User: The target is a BON domain-containing protein: MKRSALILASLAFVLTLTGCGSRSIGNKIDDQFLGPDVATSISNAHADLSSPTSRIIVTAYNGVILIAGQTPRAELKDLAAQRARNVQGVKKVYNELQVQQPASLLARSNDSLLTTKIKTQMLADSSVPSSKIKVVTENGIVYLLGVVNRSEANAATAVVQGVSGVQRVVRLFEYTN

The starting minibinder is: SEEEIDRLFNEAAPAFVEAAKGMAKQQGLDMLARFVHGFTEAVNASRENPGEEVSQEMRDSLTDKVVAAYRASQQ

In silico complex, binder last:
Amino acid sequence: MKRSALILASLAFVLTLTGCGSRSIGNKIDDQFLGPDVATSISNAHADLSSPTSRIIVTAYNGVILIAGQTPRAELKDLAAQRARNVQGVKKVYNELQVQQPASLLARSNDSLLTTKIKTQMLADSSVPSSKIKVVTENGIVYLLGVVNRSEANAATAVVQGVSGVQRVVRLFEYTN
Amino acid sequence: SEEEIDRLFNEAAPAFVEAAKGMAKQQGLDMLARFVHGFTEAVNASRENPGEEVSQEMRDSLTDKVVAAYRASQQ
Repeated sequence: MKRSALILASLAFVLTLTGCGSRSIGNKIDDQFLGPDVATSISNAHADLSSPTSRIIVTAYNGVILIAGQTPRAELKDLAAQRARNVQGVKKVYNELQVQQPASLLARSNDSLLTTKIKTQMLADSSVPSSKIKVVTENGIVYLLGVVNRSEANAATAVVQGVSGVQRVVRLFEYTN
Repeated sequence: SEEEIDRLFNEAAPAFVEAAKGMAKQQGLDMLARFVHGFTEAVNASRENPGEEVSQEMRDSLTDKVVAAYRASQQ
């Protein structure tokens, strides 16, 4: 009782319908094991490949690894990708680390809002197989991962391009056709 | 806890879905996205342990739920 009243002071409320996990059949197992393994390998490679010096966001989908975020030096960016490639089960690494200081808390909150807006639009669009697509937003850049055909990829990209505040879209799909 | 998060979300979401029904589709979806975002930010702000922030998987689950309810209400 107290919890709902305290949280409502900020106008936020709670419900959930189903499981808290991934919904994509094609990538759920990979996300559970491979992503954490890669993240651990990167963080163990160098003291500066962790918070607060670097912001490293690892996403895994069907053996494809996205490394997003920021690190202060180019050699650290290269080291992160090198360590990710050496993890068993990794098929491909997209190294999208920016060589700069970590994104501000405001930028991270805005990225979270953008991700939610994009997911909401994709879920409402029947031409977009939202369960097959992973959406990652970092510093205003939207990365799309998934195993889809080109028509589906084009539909998803169009949704993202229609969301205000998106600075750039990076397509990291694996195409079935 | 995630169970409490789910319960609180379940209490609040119907009112936002109802409000979205009265809007143009694009505006309604935007409002629902802002609701999910604002809700998860409020949960994070109420936590004393920053490492227990609402996960992206949880955010996606809440988003799925509210959009599904919205689409059902458009029947």

Every structure and binding outcome here is predicted rather than measured.

What do the binder swaps E11A and T63I do?

Advisor: They are predicted to improve binding, so this design becomes the reference on which further swaps are made. On binder helix 3, T63 rests against only the target's K119, whereas I63 also reaches T116 and T120. Isoleucine plausibly suits the methyl groups of those threonines and the lysine's hydrocarbon stem. The binder also shifts, so its D60 forms a salt bridge with target K119 and its V67 meets target A124. Position 11, on helix 1, makes no lasting target contact, so T63I is the likelier cause, though it is not isolated.

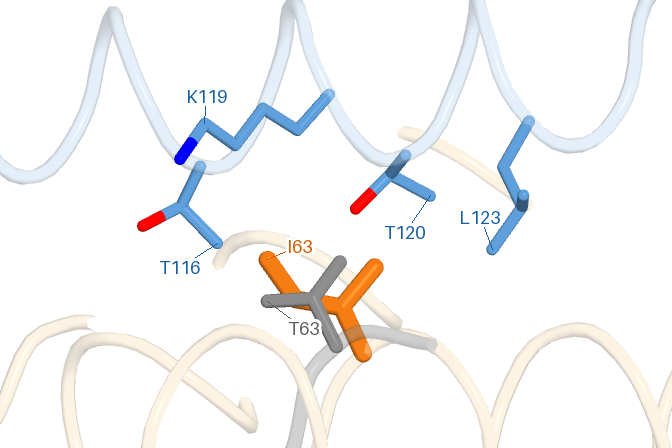
T63I beside target T116, K119, T120 and L123, with the old side chain gray, the new one orange and target residues blue. Here and below, any dashes link polar atoms that lie close in one sampled model; the text follows the consensus of the predictions, so the two can differ.

User: What about D64E and R71K?

Advisor: This design ranks better and becomes the reference. Both helix 3 swaps preserve charge. Like the arginine, K71 hydrogen-bonds to the backbone of target L123 and lies against A124, while E64 only grazes L123, which D64 leaned on. The pose moves, and binder Q26 loses a hydrogen bond to target Q121. These contacts do not explain the gain.

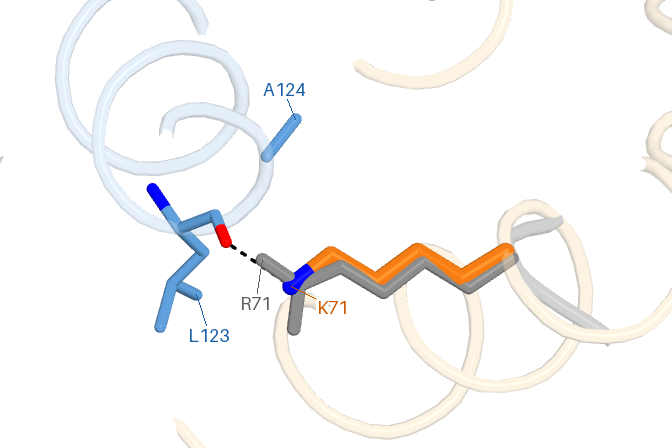
R71K near target L123 and A124, with the old binder laid onto the new pose.

User: How do D6N, D30E, I63F and E64K fare?

Advisor: They are predicted to impair binding severely, and no reliable complex emerges. In the reference, I63 nestles among target T116, K119, T120 and L123, where a rigid phenyl ring may not fit. However, E64K also reverses a charge near target L123, and D30E lengthens the salt-bridge partner of target K117, so the blame is uncertain. D6 has no stable contact to lose.

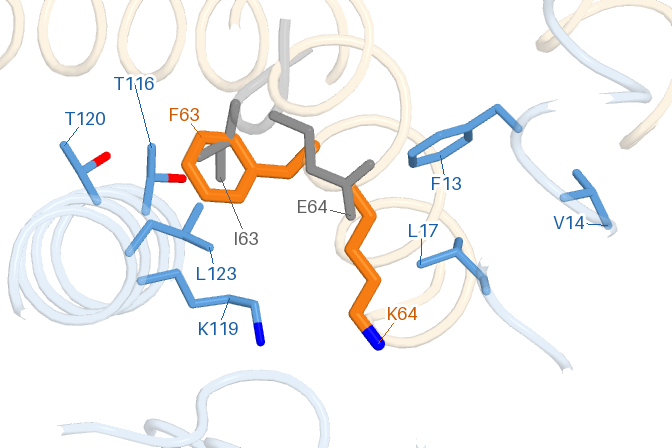
I63F and E64K with target F13, V14, L17, T116, K119, T120 and L123.

User: And E3M, Q26D, A33L and Q56N?

Advisor: The design ranks far worse, and its placement on the target is uncertain. A33, on binder helix 2, tucks its methyl group against target T116, K117 and T120, so leucine could wedge the helices apart. That makes it the main suspect, since binder Q26 and Q56 only brush the target and E3 has no regular partner there.

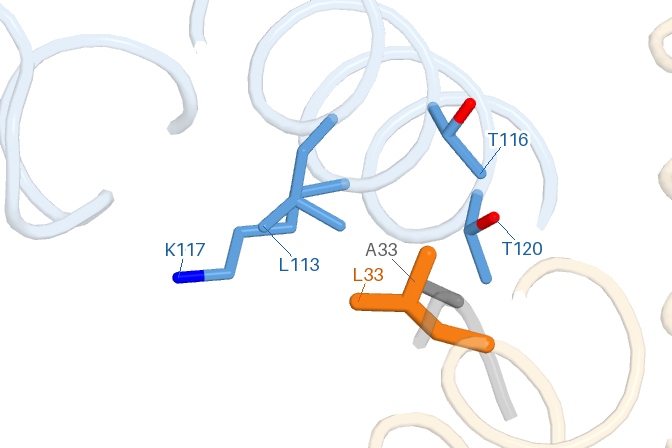
A33L among target L113, T116, K117 and T120.

User: What happens with I63Y and V67E?

Advisor: The predicted effect is strongly negative, with no trustworthy pose. Binder I63 and V67 sit a helical turn apart and together cover target T116, K119, T120, L123 and A124. Tyrosine adds bulk, while glutamate brings a charge to a largely nonpolar patch. Either could disrupt the fit.

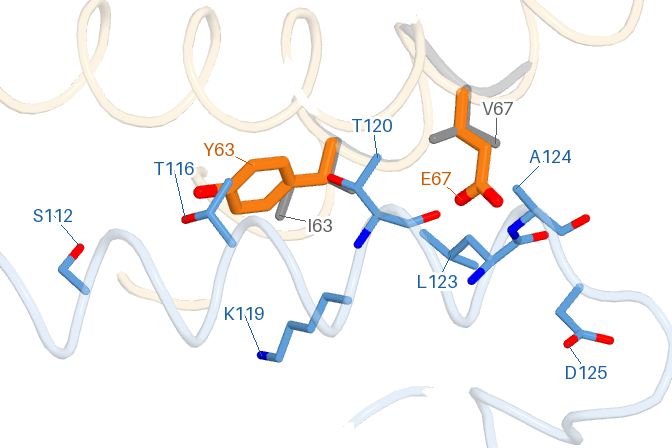
I63Y and V67E laid onto the earlier design's pose, with target S112, T116, K119, T120, L123, A124 and D125.

User: What about V17L, D30E, H37A and K71A?

Advisor: Together they are predicted to be very harmful, leaving no dependable binding arrangement. Binder H37 normally lies against target S112 and L113, and binder K71 holds target L123 and A124. The alanines trim both ends of the interface, which may explain the loss. D30E again alters the partner of target K117, while V17 makes no consistent target contact.

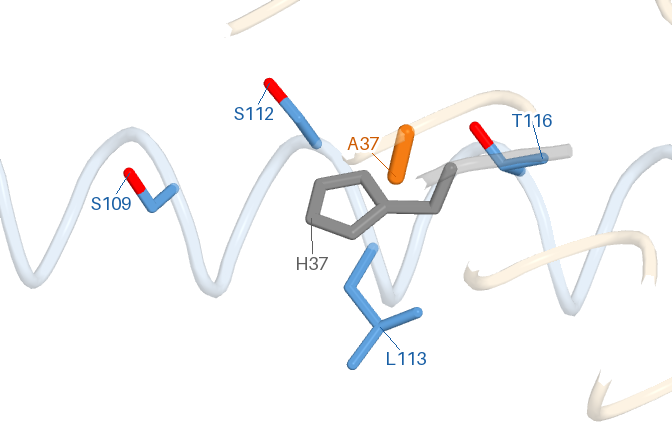
H37A beside target S109, S112, L113 and T116.

User: And D30E with Q56T?

Advisor: The pair is predicted to be harmless, ranking about the same, so the reference stays. E30 keeps the salt bridge to target K117 and also lies along it, while T56 gives up a faint touch on target K119. In the shifted pose, binder E41 gains a hydrogen bond to target S109. Either acid seems acceptable at position 30, suggesting that the earlier losses involving D30E come from its companions.

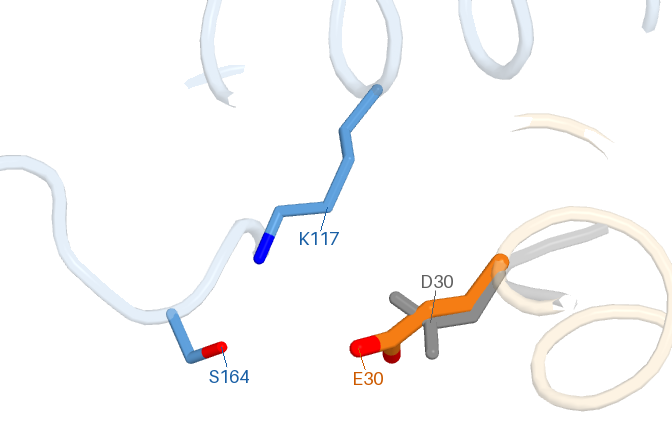
D30E with target K117 and S164.

User: What do A33S and I63Q do?

Advisor: They are predicted to impair binding greatly, and the binder cannot be placed with confidence. Both put polar groups where nonpolar side chains meet target T116 and T120. Burying a hydroxyl or amide without a good hydrogen-bond partner is costly, which may be the problem at either site.

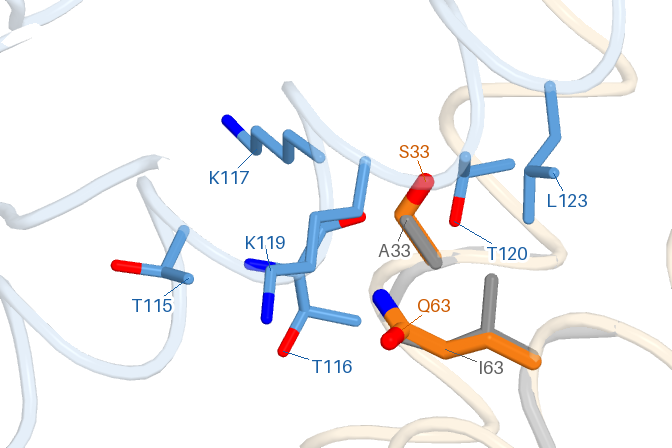
I63Q and A33S laid onto the earlier design's pose, with target T115, T116, K117, K119, T120 and L123.

User: How about N10D, A12R, A42S and S73A?

Advisor: The predicted effect is positive, and all four swaps enter the reference. They span the three binder helices, and none contacts the target consistently before or after. The pose adjusts, however, so binder R34 settles against target K117 and binder H37 hydrogen-bonds to target S109. The benefit is presumably indirect and cannot be assigned to one swap.

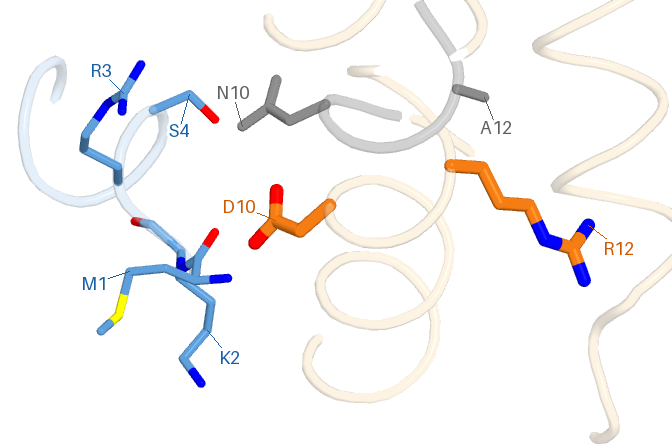
N10D and A12R with target M1, K2, R3 and S4, the old binder laid onto the new pose.

User: What about D10N, R12A, M58L and I63T?

Advisor: This design ranks far worse. T63 still meets target K119 and T120 but loses T116. The salt bridge from binder D60 to target K119 also disappears, as does the packing of binder R34 against target K117, though binder Q26 regains its bond to target Q121. The other swapped positions lie outside the stable interface. This supports a preference for isoleucine at 63, but undoing the swaps at 10 and 12 may contribute.

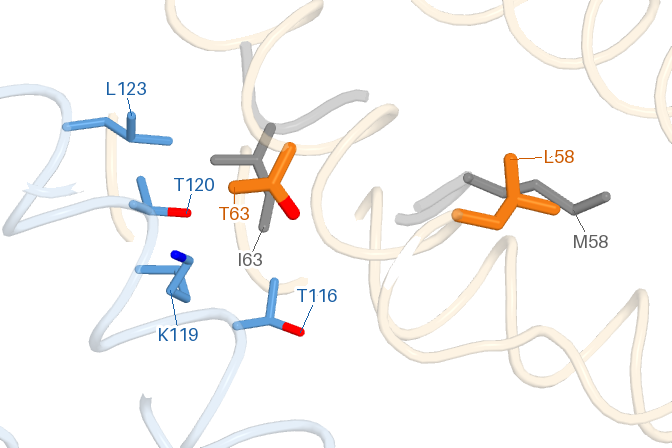
I63T and M58L with target T116, K119, T120 and L123.

User: And A33V with I63V?

Advisor: The pair is predicted to be very harmful. V33 touches the same target residues as alanine, while the shorter V63 loses target T116 and K119 and sits against T120 and L123. Binder L29 also leaves target Q121 and A124, and binder D30 loses its salt bridge. Extra bulk at 33 may lift helix 2 while valine underfills the site at 63, but the two effects cannot be separated.

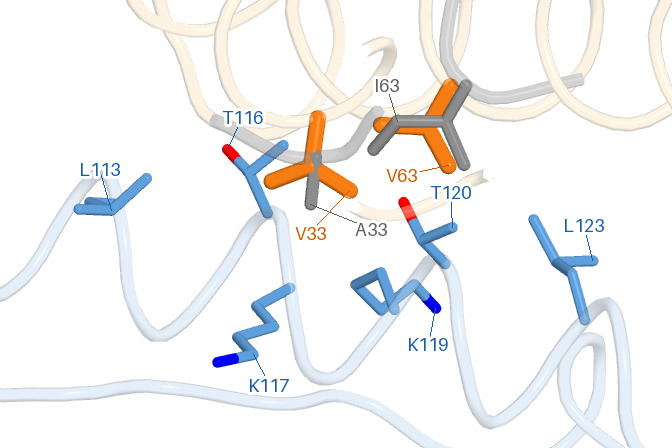
A33V and I63V among target L113, T116, K117, K119, T120 and L123.

User: What happens with A33E and E57F?

Advisor: The predicted effect is sharply negative, and no convincing complex forms. Binder E57 has no lasting target contact, so suspicion falls on A33E. Although target K117 offers an opposite charge, the space beside T116 and T120 is probably too tight for glutamate.

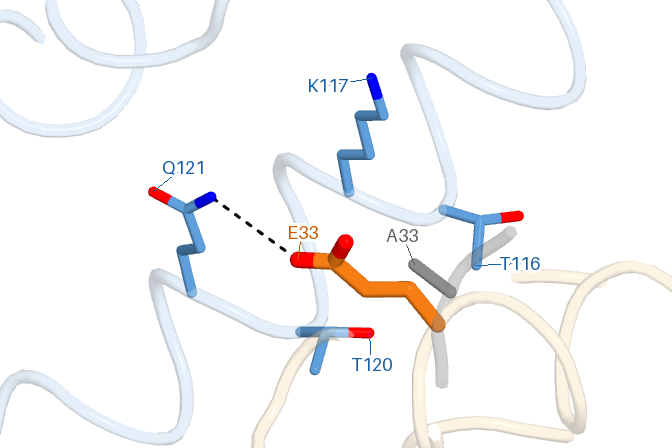
A33E beside target T116, K117, T120 and Q121.

User: How do R34Y and E64G fare?

Advisor: The design ranks worse. Y34, on helix 2, removes a positive charge near target K117 and leans on L113 instead. That might seem useful, but the pose shifts: binder D30 trades its salt bridge for a hydrogen bond to target Q121, and binder A33 loses target T120. G64 also surrenders most of the contact with target L123, and glycine tends to loosen helices. Either swap could be responsible.

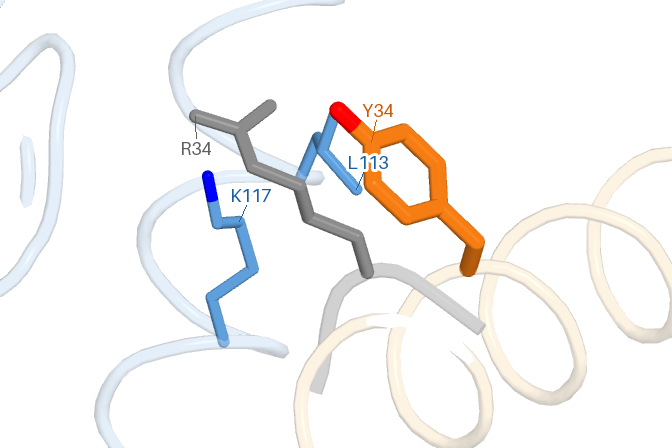
R34Y near target L113 and K117, with the old binder laid onto the new pose.

User: What about E57I and R59L?

Advisor: The predicted effect is roughly neutral, and the reference is unchanged. On helix 3, position 57 stays out of the interface, while 59 exchanges a glancing contact with target S112 for one with T116. Binder H37 moves its hydrogen bond from target S109 to S112, and binder Q56 gains one to target K119. Added hydrophobicity seems to offer little at this edge.

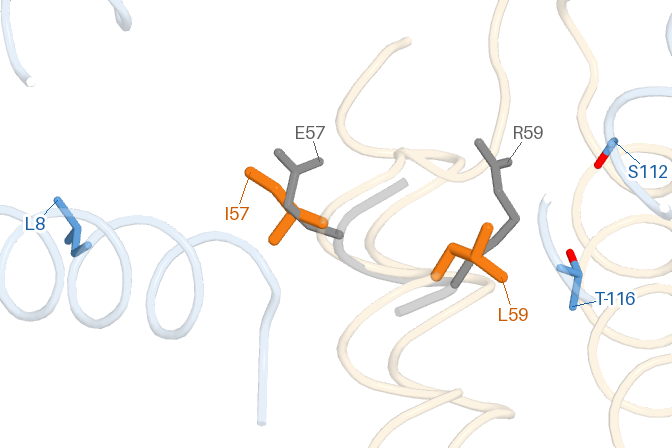
R59L and E57I with target L8, S112 and T116.

User: And Q56W with V67M?

Advisor: These swaps are predicted to impair binding. Where Q56 skims target T115 and K119, W56 reaches the target's I57 and V136. M67 keeps valine's target partners, T120, L123 and A124. Yet the binder shifts, pulling its L29 off target Q121 and A124 and its A33 off target T120. Larger side chains on helix 3 may come at the expense of helix 2's fit.

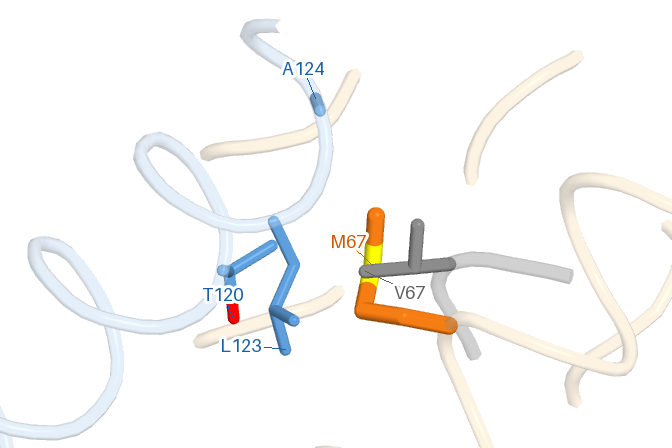
V67M beside target T120, L123 and A124.

User: What do D6Y, D10E, V36L and H37S do?

Advisor: The design ranks far worse. S37 loses histidine's hydrogen bond to target S109 and its packing across S109, S112 and L113, retaining only a light touch on L113. L36 still meets target T116, but the pose moves and binder A33 loses target T120. On helix 1, Y6 merely grazes target R3, and E10 finds no regular partner. H37S is the likeliest cause, though the larger L36 may add to it.

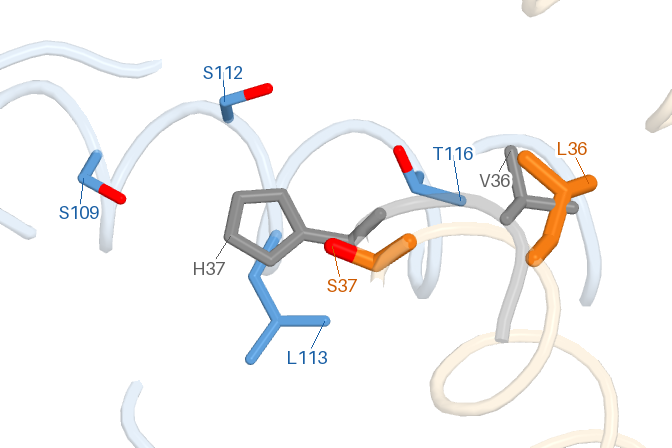
H37S and V36L with target S109, S112, L113 and T116.

User: Which design is best overall, and what does this target want from a binder?

Advisor: The best carries N10D, E11A, A12R, A42S, T63I, D64E, R71K and S73A. It ranks far better than the start and has a confidently predicted interface.

Its sequence is: SEEEIDRLFDARAPAFVEAAKGMAKQQGLDMLARFVHGFTESVNASRENPGEEVSQEMRDSLIEKVVAAYKAAQQ

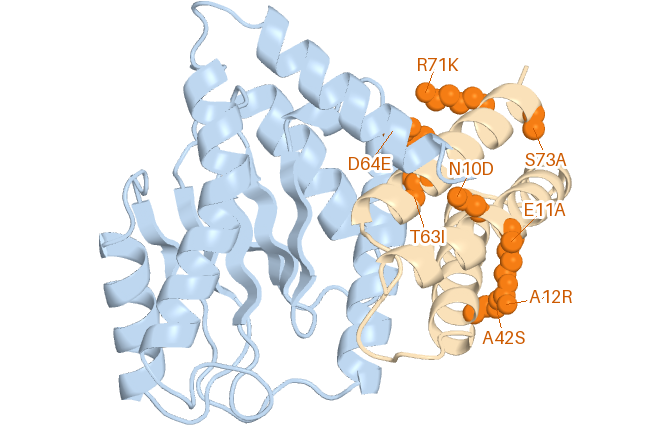
The whole final complex, with the target pale blue, the binder pale orange and side chains that differ from the start as orange spheres.

The predictions favor two binder helices fitted closely along the target's helical stretch from S109 to A124. At the center, they favor nonpolar binder side chains of the right size: a small A33 against target T116, K117 and T120, I63 across target T116, K119 and T120, and V67 against target T120, L123 and A124. Binder L29 and V36 extend this surface.

Around it, they favor an acid at binder position 30 for target K117, D60 for target K119, and H37 for target S109, S112 and L113. Binder E64 and K71 cover the other end, at target L123 and A124, while binder positions 57 and 59 appear tolerant.

The predictions disfavor designs that enlarge A33, make position 63 smaller, polar or aromatic, put charge or extra length at 67, or shorten H37. Because every design changes several residues at once, these preferences for individual positions remain inferences.